Side-chain replacements in a minibinder against ribosome-binding factor A

Ribosome-binding factor A, here from Eubacteriales, is a bacterial protein that helps the small ribosomal subunit mature.

Target sequence: MPYRPKRLAEAIKKEVFDILKNDLRDPRIGFITITNVEVSTDLQHAKIFTSIYGSDQEQKKTMEILQKAQGYIRGEIGRRIRVRYTPEVTFKLDKSIAQGSKIISLIEKVINEEGN

Starting binder, 91 residues: DDEEKFERMIERLLEELLEELEEEGFSEEEIEQIFLHILYHVLKHAVKNGNDKKFLKRLAKIFKRVFKSKDDDIYDEYLEDMVEFIVRKNQ

A model of the two together, with the target as the first chain:
């Protein structure tokens, strides 16, 4: 069945989750969540938006490793998803949720309410 | 007993937050990511206080209990994986 961009994005999200969990075994990689996947209308490009946890240095190192692994990850996607052309893969950092004023305020409340 | 008190406080705060986020129109995906960021900081704090892995797992279960996405098993796996990650990093 031919994919539409939205369905392909959903499939890529699931497969990249598995690839990062099971196949990309670099101990320098921090904790990552995939926040969104956008696939171009011609199905040739996929942007994978990620949130990376930890210090700024850990985030920077993790993003460098992901960016260097884009070709490898594209190859694994191609083995797992039946499409005529596997999209080119680009990882992007998503800071929008981590910088939300409500989440920052709640985190501070929890930490300060413990009295440390 | 202090752990139980902390667990009740976290659950109450998350329930209040969830109501607010739903009223403001946040999507399930956005709520999942917000909860994951909160869990990360809560787990780091708990490890710094000397709490063990069993307590960390109970905290993650609270997040799972408060919000369930019908269409996204990945959220549940992230909750579990985050506990394992933080325990390893504390070695």
């Amino acid at each position: 069945m031919p994919y539409r961009p939205k369905r392909l994005a959903e499939a890529i999200k699931k497969e990249v989750f598995d690839i990062l969990k099971n196949d990309l075994r670099d101990p320098r990689i921090g904790f990552i969540t995939i926040t969104n996947v956008e696939v171009s209308t011609d199905l040739q490009h996929a942007k994978i938006f990620t949130s990376i946890y930890g210090s700024d240095q850990e985030q920077k190192k993790t993003m460098e490793i992901l960016q260097k692994a884009q070709g490898y990850i594209r190859g694994e996607i191609g083995r797992r998803i039946r499409v005529r052309y596997t999209p080119e893969v680009t990882f992007k950092l998503d800071k929008s949720i981590a910088q939300g004023s409500k989440i920052i305020s709640l985190i501070e409340k929890v930490i300060n309410e413990e009295g440390n | 007993d202090d752990e139980e008190k902390f667990e009740r406080m976290i659950e109450r705060l998350l329930e209040e937050l969830l109501e607010e986020l739903e009223e403001e129109g946040f999507s399930e995906e956005e709520i999942e990511q917000i909860f994951l960021h909160i869990l990360y900081h809560v787990l780091k704090h708990a490890v710094k206080n000397g709490n063990d892995k069993k307590f960390l797992k109970r905290l993650a279960k609270i997040f799972k209990r408060v919000f369930k996405s019908k269409d996204d098993d990945i959220y549940d796996e992230y909750l579990e994986d985050m506990v394992e990650f933080i325990v390893r990093k504390n070695q």

The target site spans a helix bearing Phe17 and Lys21, a loop with Gly30 and Phe31, strands carrying Thr33 and Tyr53, and a helix running through Ile103 to Glu114. The binder meets it with helices 1, 2 and 4. All structures and binding outcomes here are computed, and none has been measured. Each design is made from, and compared with, the parent sequence, meaning the best so far.

The first design, F6Q+M82Q, is strongly disfavored by the calculation. In the parent, Phe6 rests against target Val110 and Glu114, and Met82 against target Phe31 and Tyr53. With glutamine at both positions, no reliable complex emerges. Polar amides probably substitute poorly for these nonpolar groups, though either could be responsible.

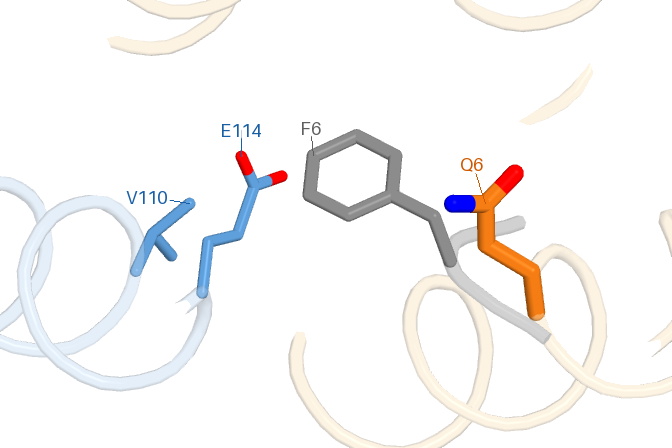
F6Q laid onto the parent pose by target Val110 and Glu114, with the old side chain gray, the new one orange and target residues blue. These views use one predicted model apiece and draw its polar contacts as dashes; the description keeps to bonds found in a majority of the models.

With I38Y+F85V, the modelled interface deteriorates sharply. Ile38 touches target Leu106, whereas tyrosine hydrogen bonds to the backbone of target Gln99, and the binder shifts. Valine only grazes target Phe31, where Phe85 covers both Gly30 and Phe31. The new hydrogen bond apparently cannot offset the disturbed fit.

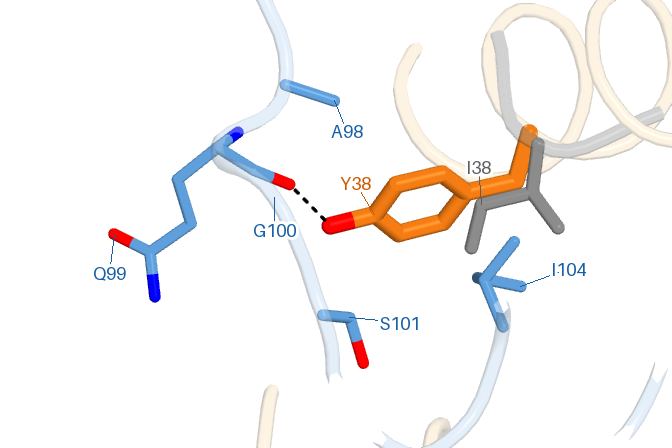
I38Y near target Gln99, Ser101 and Ile104, with the old binder laid onto the new pose.

E24V+L36M gives a poorer predicted binder. Met36 gains contact with target Thr33 and Tyr53, but valine cannot keep Glu24's salt bridge to target Lys102. Binder Glu20 also loses its bridge to that lysine, and binder Gln33 its hydrogen bond to target Thr33. These losses may outweigh the added packing.

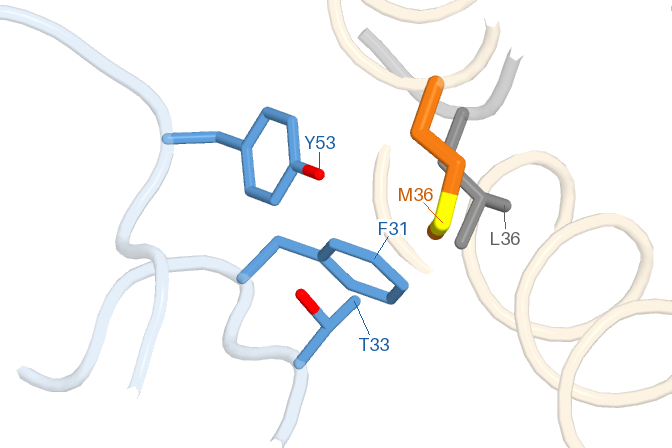
L36M beside target Phe31, Thr33 and Tyr53.

Q33A+Y78D is computed to be highly unfavorable, and its placement is uncertain. Binder Gln33 normally hydrogen bonds to target Thr33, while Tyr78 lies against target Phe17 and Thr33 and bonds to the Ile34 backbone. Alanine has no polar group and aspartate puts a charge in place of a ring, so both anchors on this strand are probably lost.

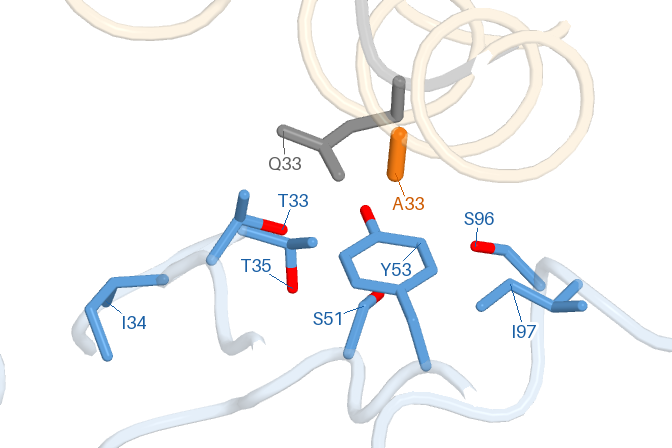
Q33A near target Thr33, Thr35 and Ile97.

The modelled interface improves with Q33H+Y40W. Tyr40 contacts target Tyr53, and the larger tryptophan reaches target Phe31 as well. His33 stays against target Thr35, although glutamine's hydrogen bond is absent in this model. Wider aromatic coverage is a plausible explanation, but neither replacement is tested alone. This design becomes the parent sequence.

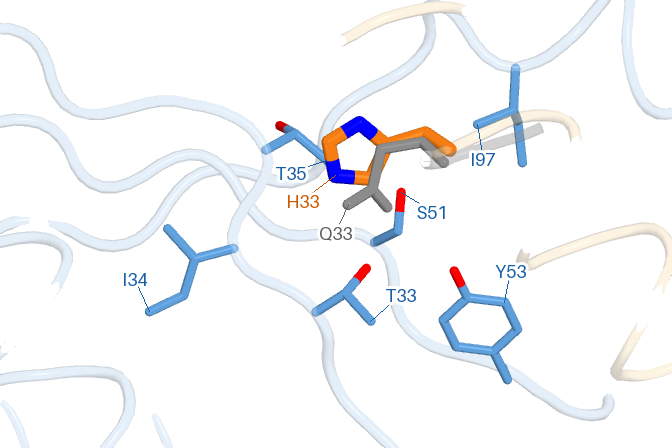
Q33H among target Thr33, Thr35, Tyr53 and Ile97.

F26Y+F85I is predicted to bind more weakly. Binder position 26, in a loop, has no lasting target contact with either ring. Ile85 retains target Phe31 but gives up Gly30. Glycine leaves the backbone exposed, and a flat ring may cover it better than a branched chain does.

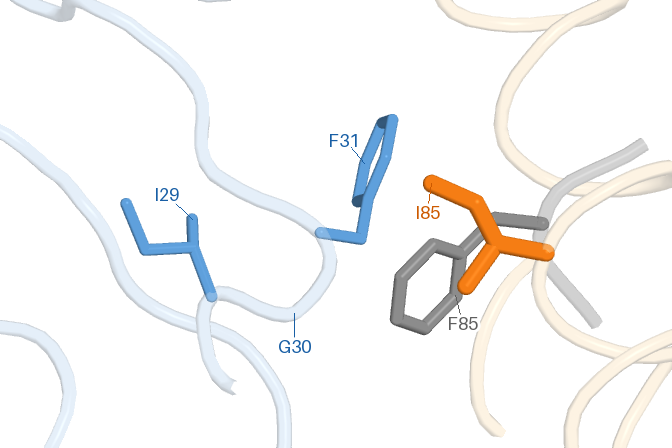
F85I beside target Ile29, Gly30 and Phe31.

The calculation heavily disfavors F26W+K89L. Leucine removes Lys89's salt bridge to target Glu58, while Trp26 remains off the interface. The lost charge pair may matter, but so may the bulkier ring's effect on the binder's own fold.

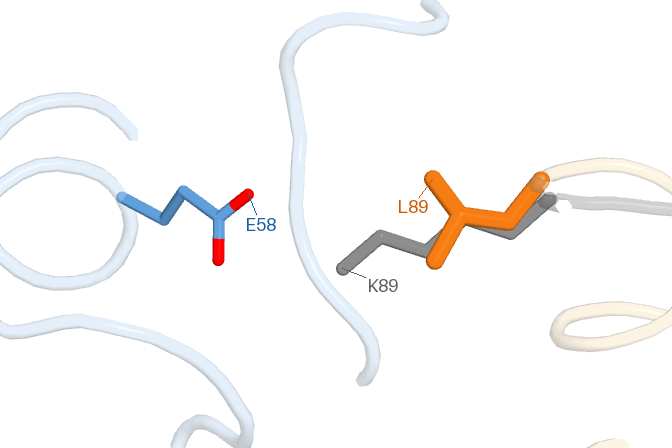
K89L and target Glu58.

E29N+E77Q yields a better predicted binder. Glu29's salt bridge to target Lys13 gives way to a hydrogen bond from Asn29 to the target Thr35 backbone. Gln77 stays against target Phe17 and hydrogen bonds to Lys21, where glutamate formed a salt bridge. Binder Met9 and Leu13 also gain contact with target Val110. Exposed salt bridges often contribute little, so neutral amides may serve well here. Both replacements enter the parent sequence.

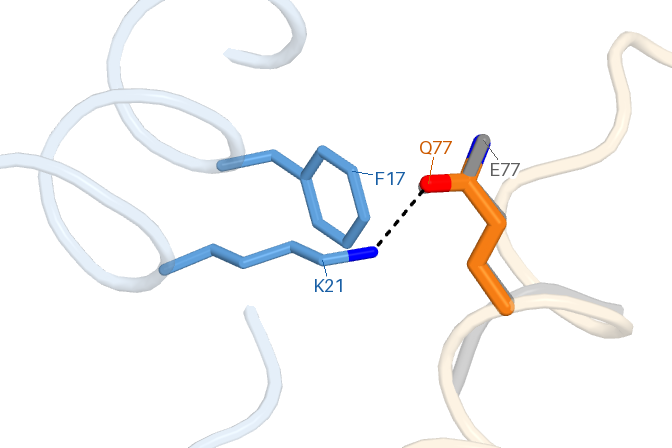
E77Q beside target Phe17 and Lys21.

Predicted binding is much weaker for L36M+D72L. Leu72 cannot maintain Asp72's salt bridge to target Lys14, and Met36 contacts target Thr33 instead of Tyr53. Binder Ile38 and His41 also lose their hold on target Ile103, Ile104 and Ile107, suggesting a loosening that spreads along helix 2.

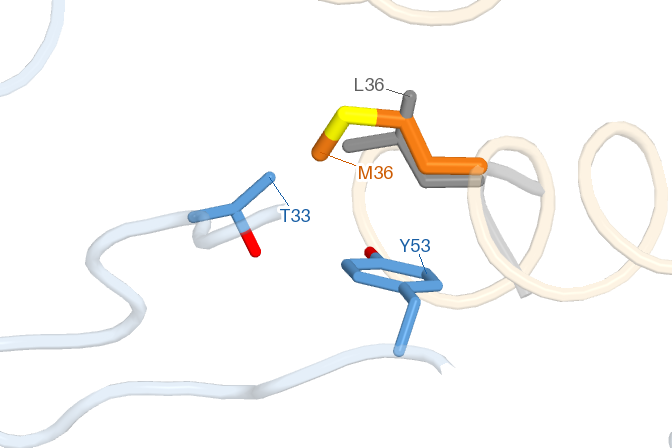
L36M with target Thr33 and Tyr53.

M9L+H45W leaves the modelled interface about as good as before. Leu9 keeps methionine's contact with target Val110, and Trp45 keeps histidine's with target Ile111. The larger ring finds no new partner, and the parent is retained.

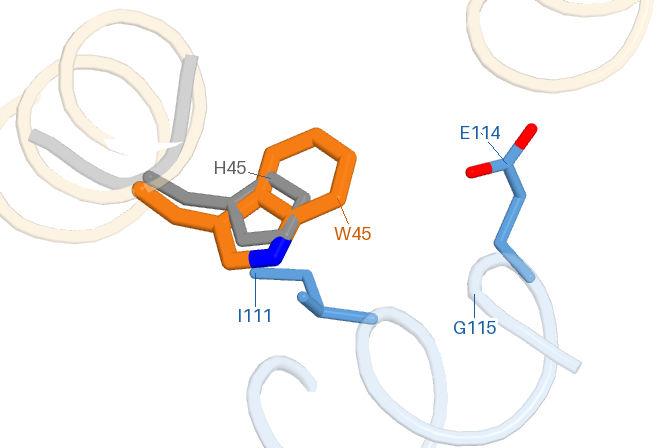
H45W near target Ile111, Glu114 and Gly115.

L36F+H37D is computed to be unfavorable. His37 hydrogen bonds to target Ser51 while nestling against Tyr53, Ile97 and Ala98. Aspartate bonds to target Tyr53 and Ser96 but supplies none of that packing, and Phe36 trades target Tyr53 for Thr33. This partly nonpolar spot seems to suit a ring better than a small charged group.

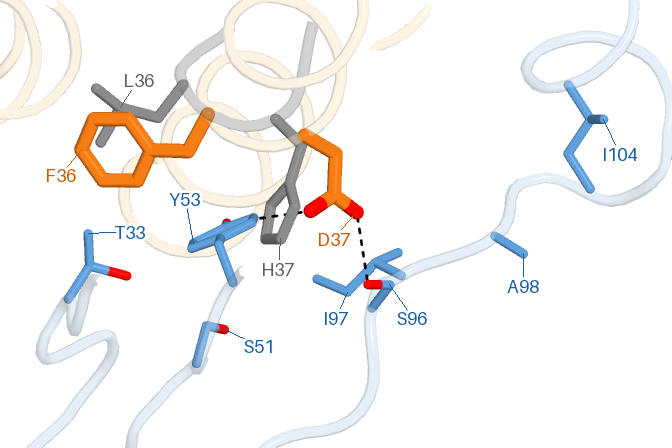
H37D and L36F among target Thr33, Ser51, Tyr53, Ser96 and Ile97.

Predicted binding hardly changes with I34Y+I74M. Binder Tyr34 contacts target Ile97 and Gly100 in place of Ile103, and Met74 adds target Lys13 to the existing Phe17 contact. With some packing lost elsewhere, gains and losses appear to balance.

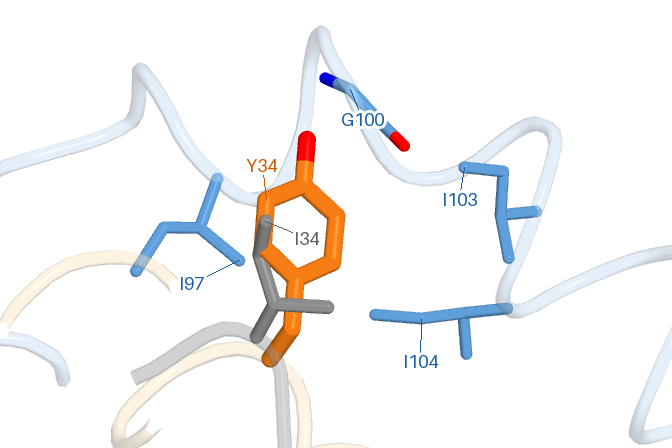
I34Y near target Ile97, Gly100 and Ile103.

The calculation is indifferent to D2R+M9L. Asp2 makes no sustained contact, and arginine merely brushes target Glu114. Leu9 lies against target Glu113 rather than Val110, which binder Phe6 and Ile10 now touch. Helix 1 seems to have several comparable ways to rest here.

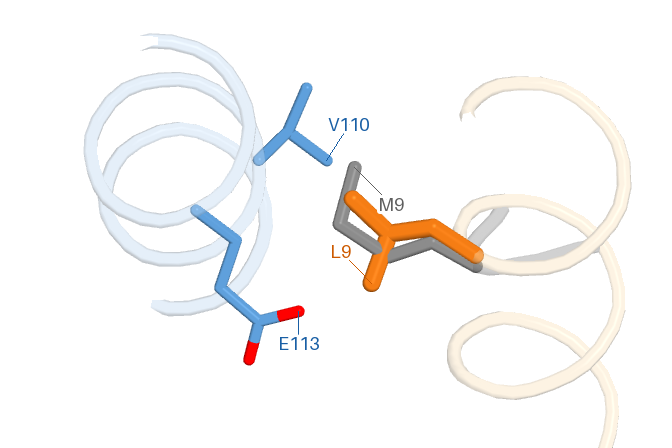
M9L with target Val110 and Glu113.

Under H33Q+Y78M, the modelled interface deteriorates. In the current parent, both His33 and Tyr78 hydrogen bond to the backbone of target Ile34. Gln33 and Met78 preserve the surrounding contacts, but neither makes that bond. Backbone groups on this strand probably need polar partners once the binder covers them.

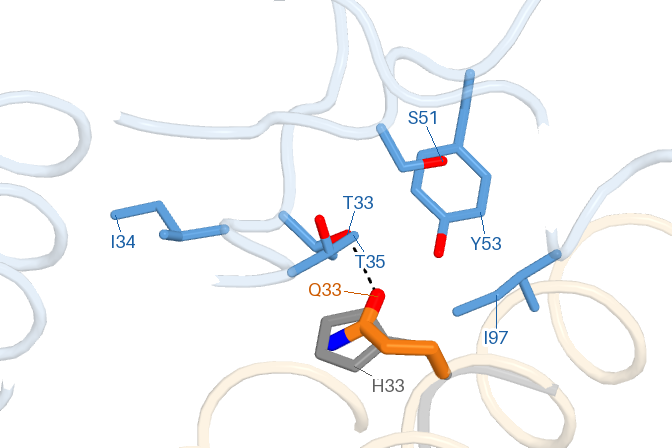
H33Q beside target Thr33, Ile34 and Thr35.

D2R+E24Q is computed to be roughly neutral. Arg2 only skims target Asn116. Binder Glu24 no longer has a steady partner in this parent, nor does glutamine find one, so little appears to be at stake.

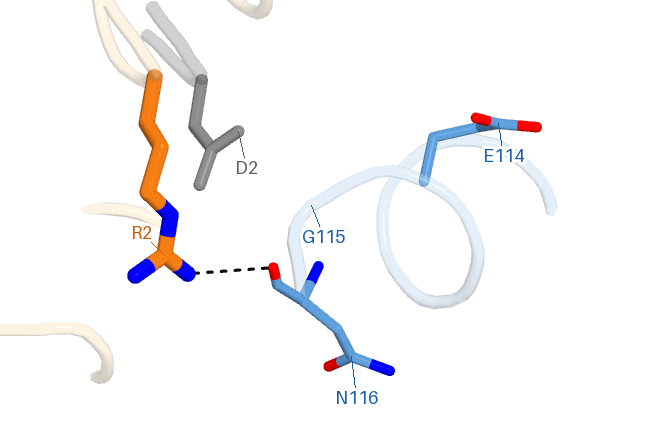
D2R near target Glu114, Gly115 and Asn116.

W40F+D81E is predicted to bind about as tightly as the parent. Phe40 keeps target Tyr53 and Gly54 but loses Phe31. Glu81 lacks Asp81's salt bridge to target Lys21, yet still touches Lys21 and Phe31 and adds Phe17. Unless these changes compensate, neither tryptophan's reach nor the bridge is essential.

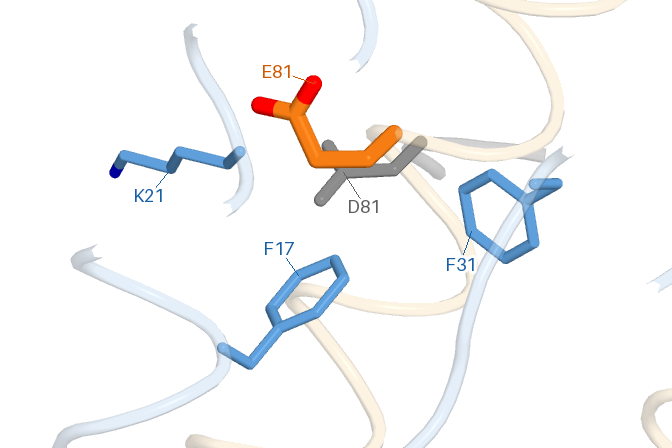
D81E with target Phe17, Lys21 and Phe31.

L36A+F85H makes a far poorer predicted binder, with no dependable binding arrangement. Alanine is probably too short to reach target Tyr53 as Leu36 does. Histidine offers a smaller, more polar ring than Phe85 to target Gly30 and Phe31.

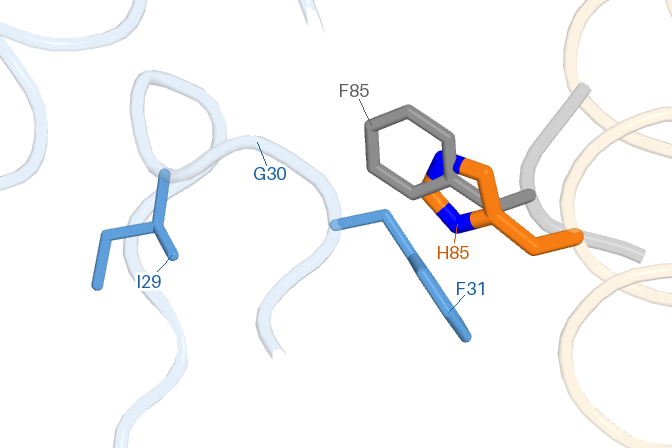
F85H near target Ile29, Gly30 and Phe31.

F6Y+V42I has little effect on predicted binding. Tyr6 keeps phenylalanine's contact with target Glu114 and adds Val110. Ile42 also meets Val110, whereas valine only grazed target Ile107 and Ile111. Binder Leu13 loses Val110, so the packing seems mainly redistributed.

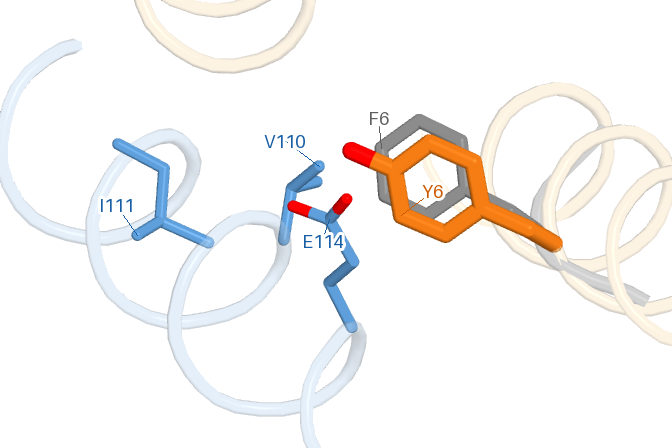
F6Y beside target Val110, Ile111 and Glu114.

I74F+F85Y is strongly disfavored, and the complex cannot be placed with confidence. Phenylalanine is bulkier than Ile74, which touches target Phe17, and tyrosine adds a hydroxyl to the ring covering target Gly30 and Phe31. Either might crowd the interface, but there are no reliable contacts to settle the question.

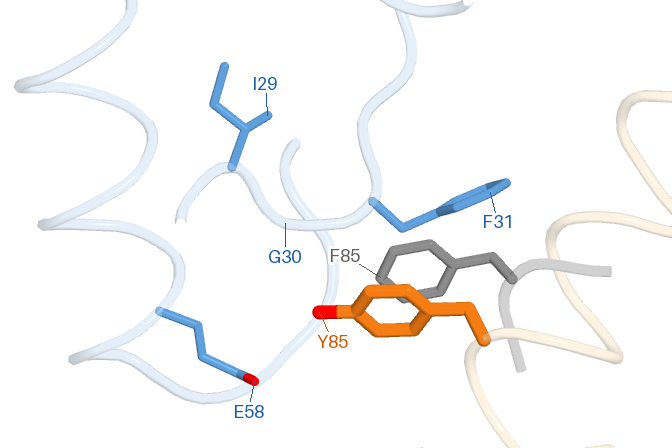
F85Y near target Gly30, Phe31 and Glu58.

The best design overall carries E29N+Q33H+Y40W+E77Q. It has a confidently modelled interface and is predicted to bind more tightly than the starting sequence.

Final binder: DDEEKFERMIERLLEELLEELEEEGFSENEIEHIFLHILWHVLKHAVKNGNDKKFLKRLAKIFKRVFKSKDDDIYDQYLEDMVEFIVRKNQ

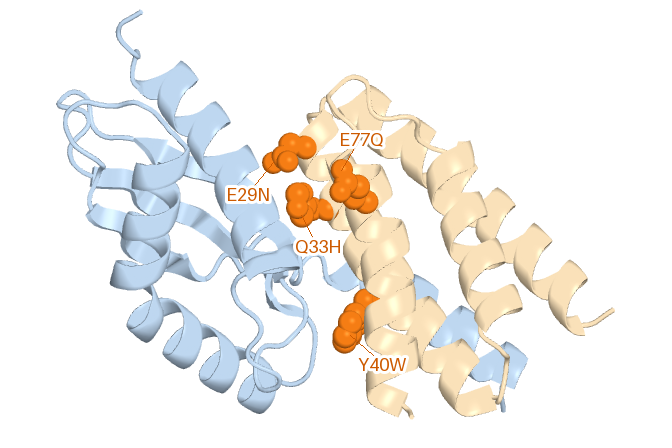
The final complex, target pale blue and binder pale orange, with side chains that differ from the start as orange spheres.

The predictions favor nonpolar and aromatic cover for the target's Phe17, Gly30, Phe31 and Tyr53, supplied by binder Leu36, Trp40 (or phenylalanine), Tyr78, Met82 and Phe85. Every design that alters position 36 or 85 fares worse, although each includes a second replacement. Along the target strands, the calculation favors neutral hydrogen-bonding side chains: binder Asn29, His33, His37 and Tyr78. Binder Gln77 suits target Phe17 and Lys21, and Ile38 suits target Ile103 and Ile107.

Salt bridges appear to differ in value, with those from binder Asp72 to target Lys14 and binder Lys89 to target Glu58 best retained. Binder positions 2, 9, 34, 42 and 45 tolerate the replacements tried, without predicted gain. The changes to avoid, on these predictions, are shrinking or adding polarity to the central nonpolar side chains, putting aspartate at binder position 37 or 78, and giving up the hydrogen bonds to the target Ile34 backbone.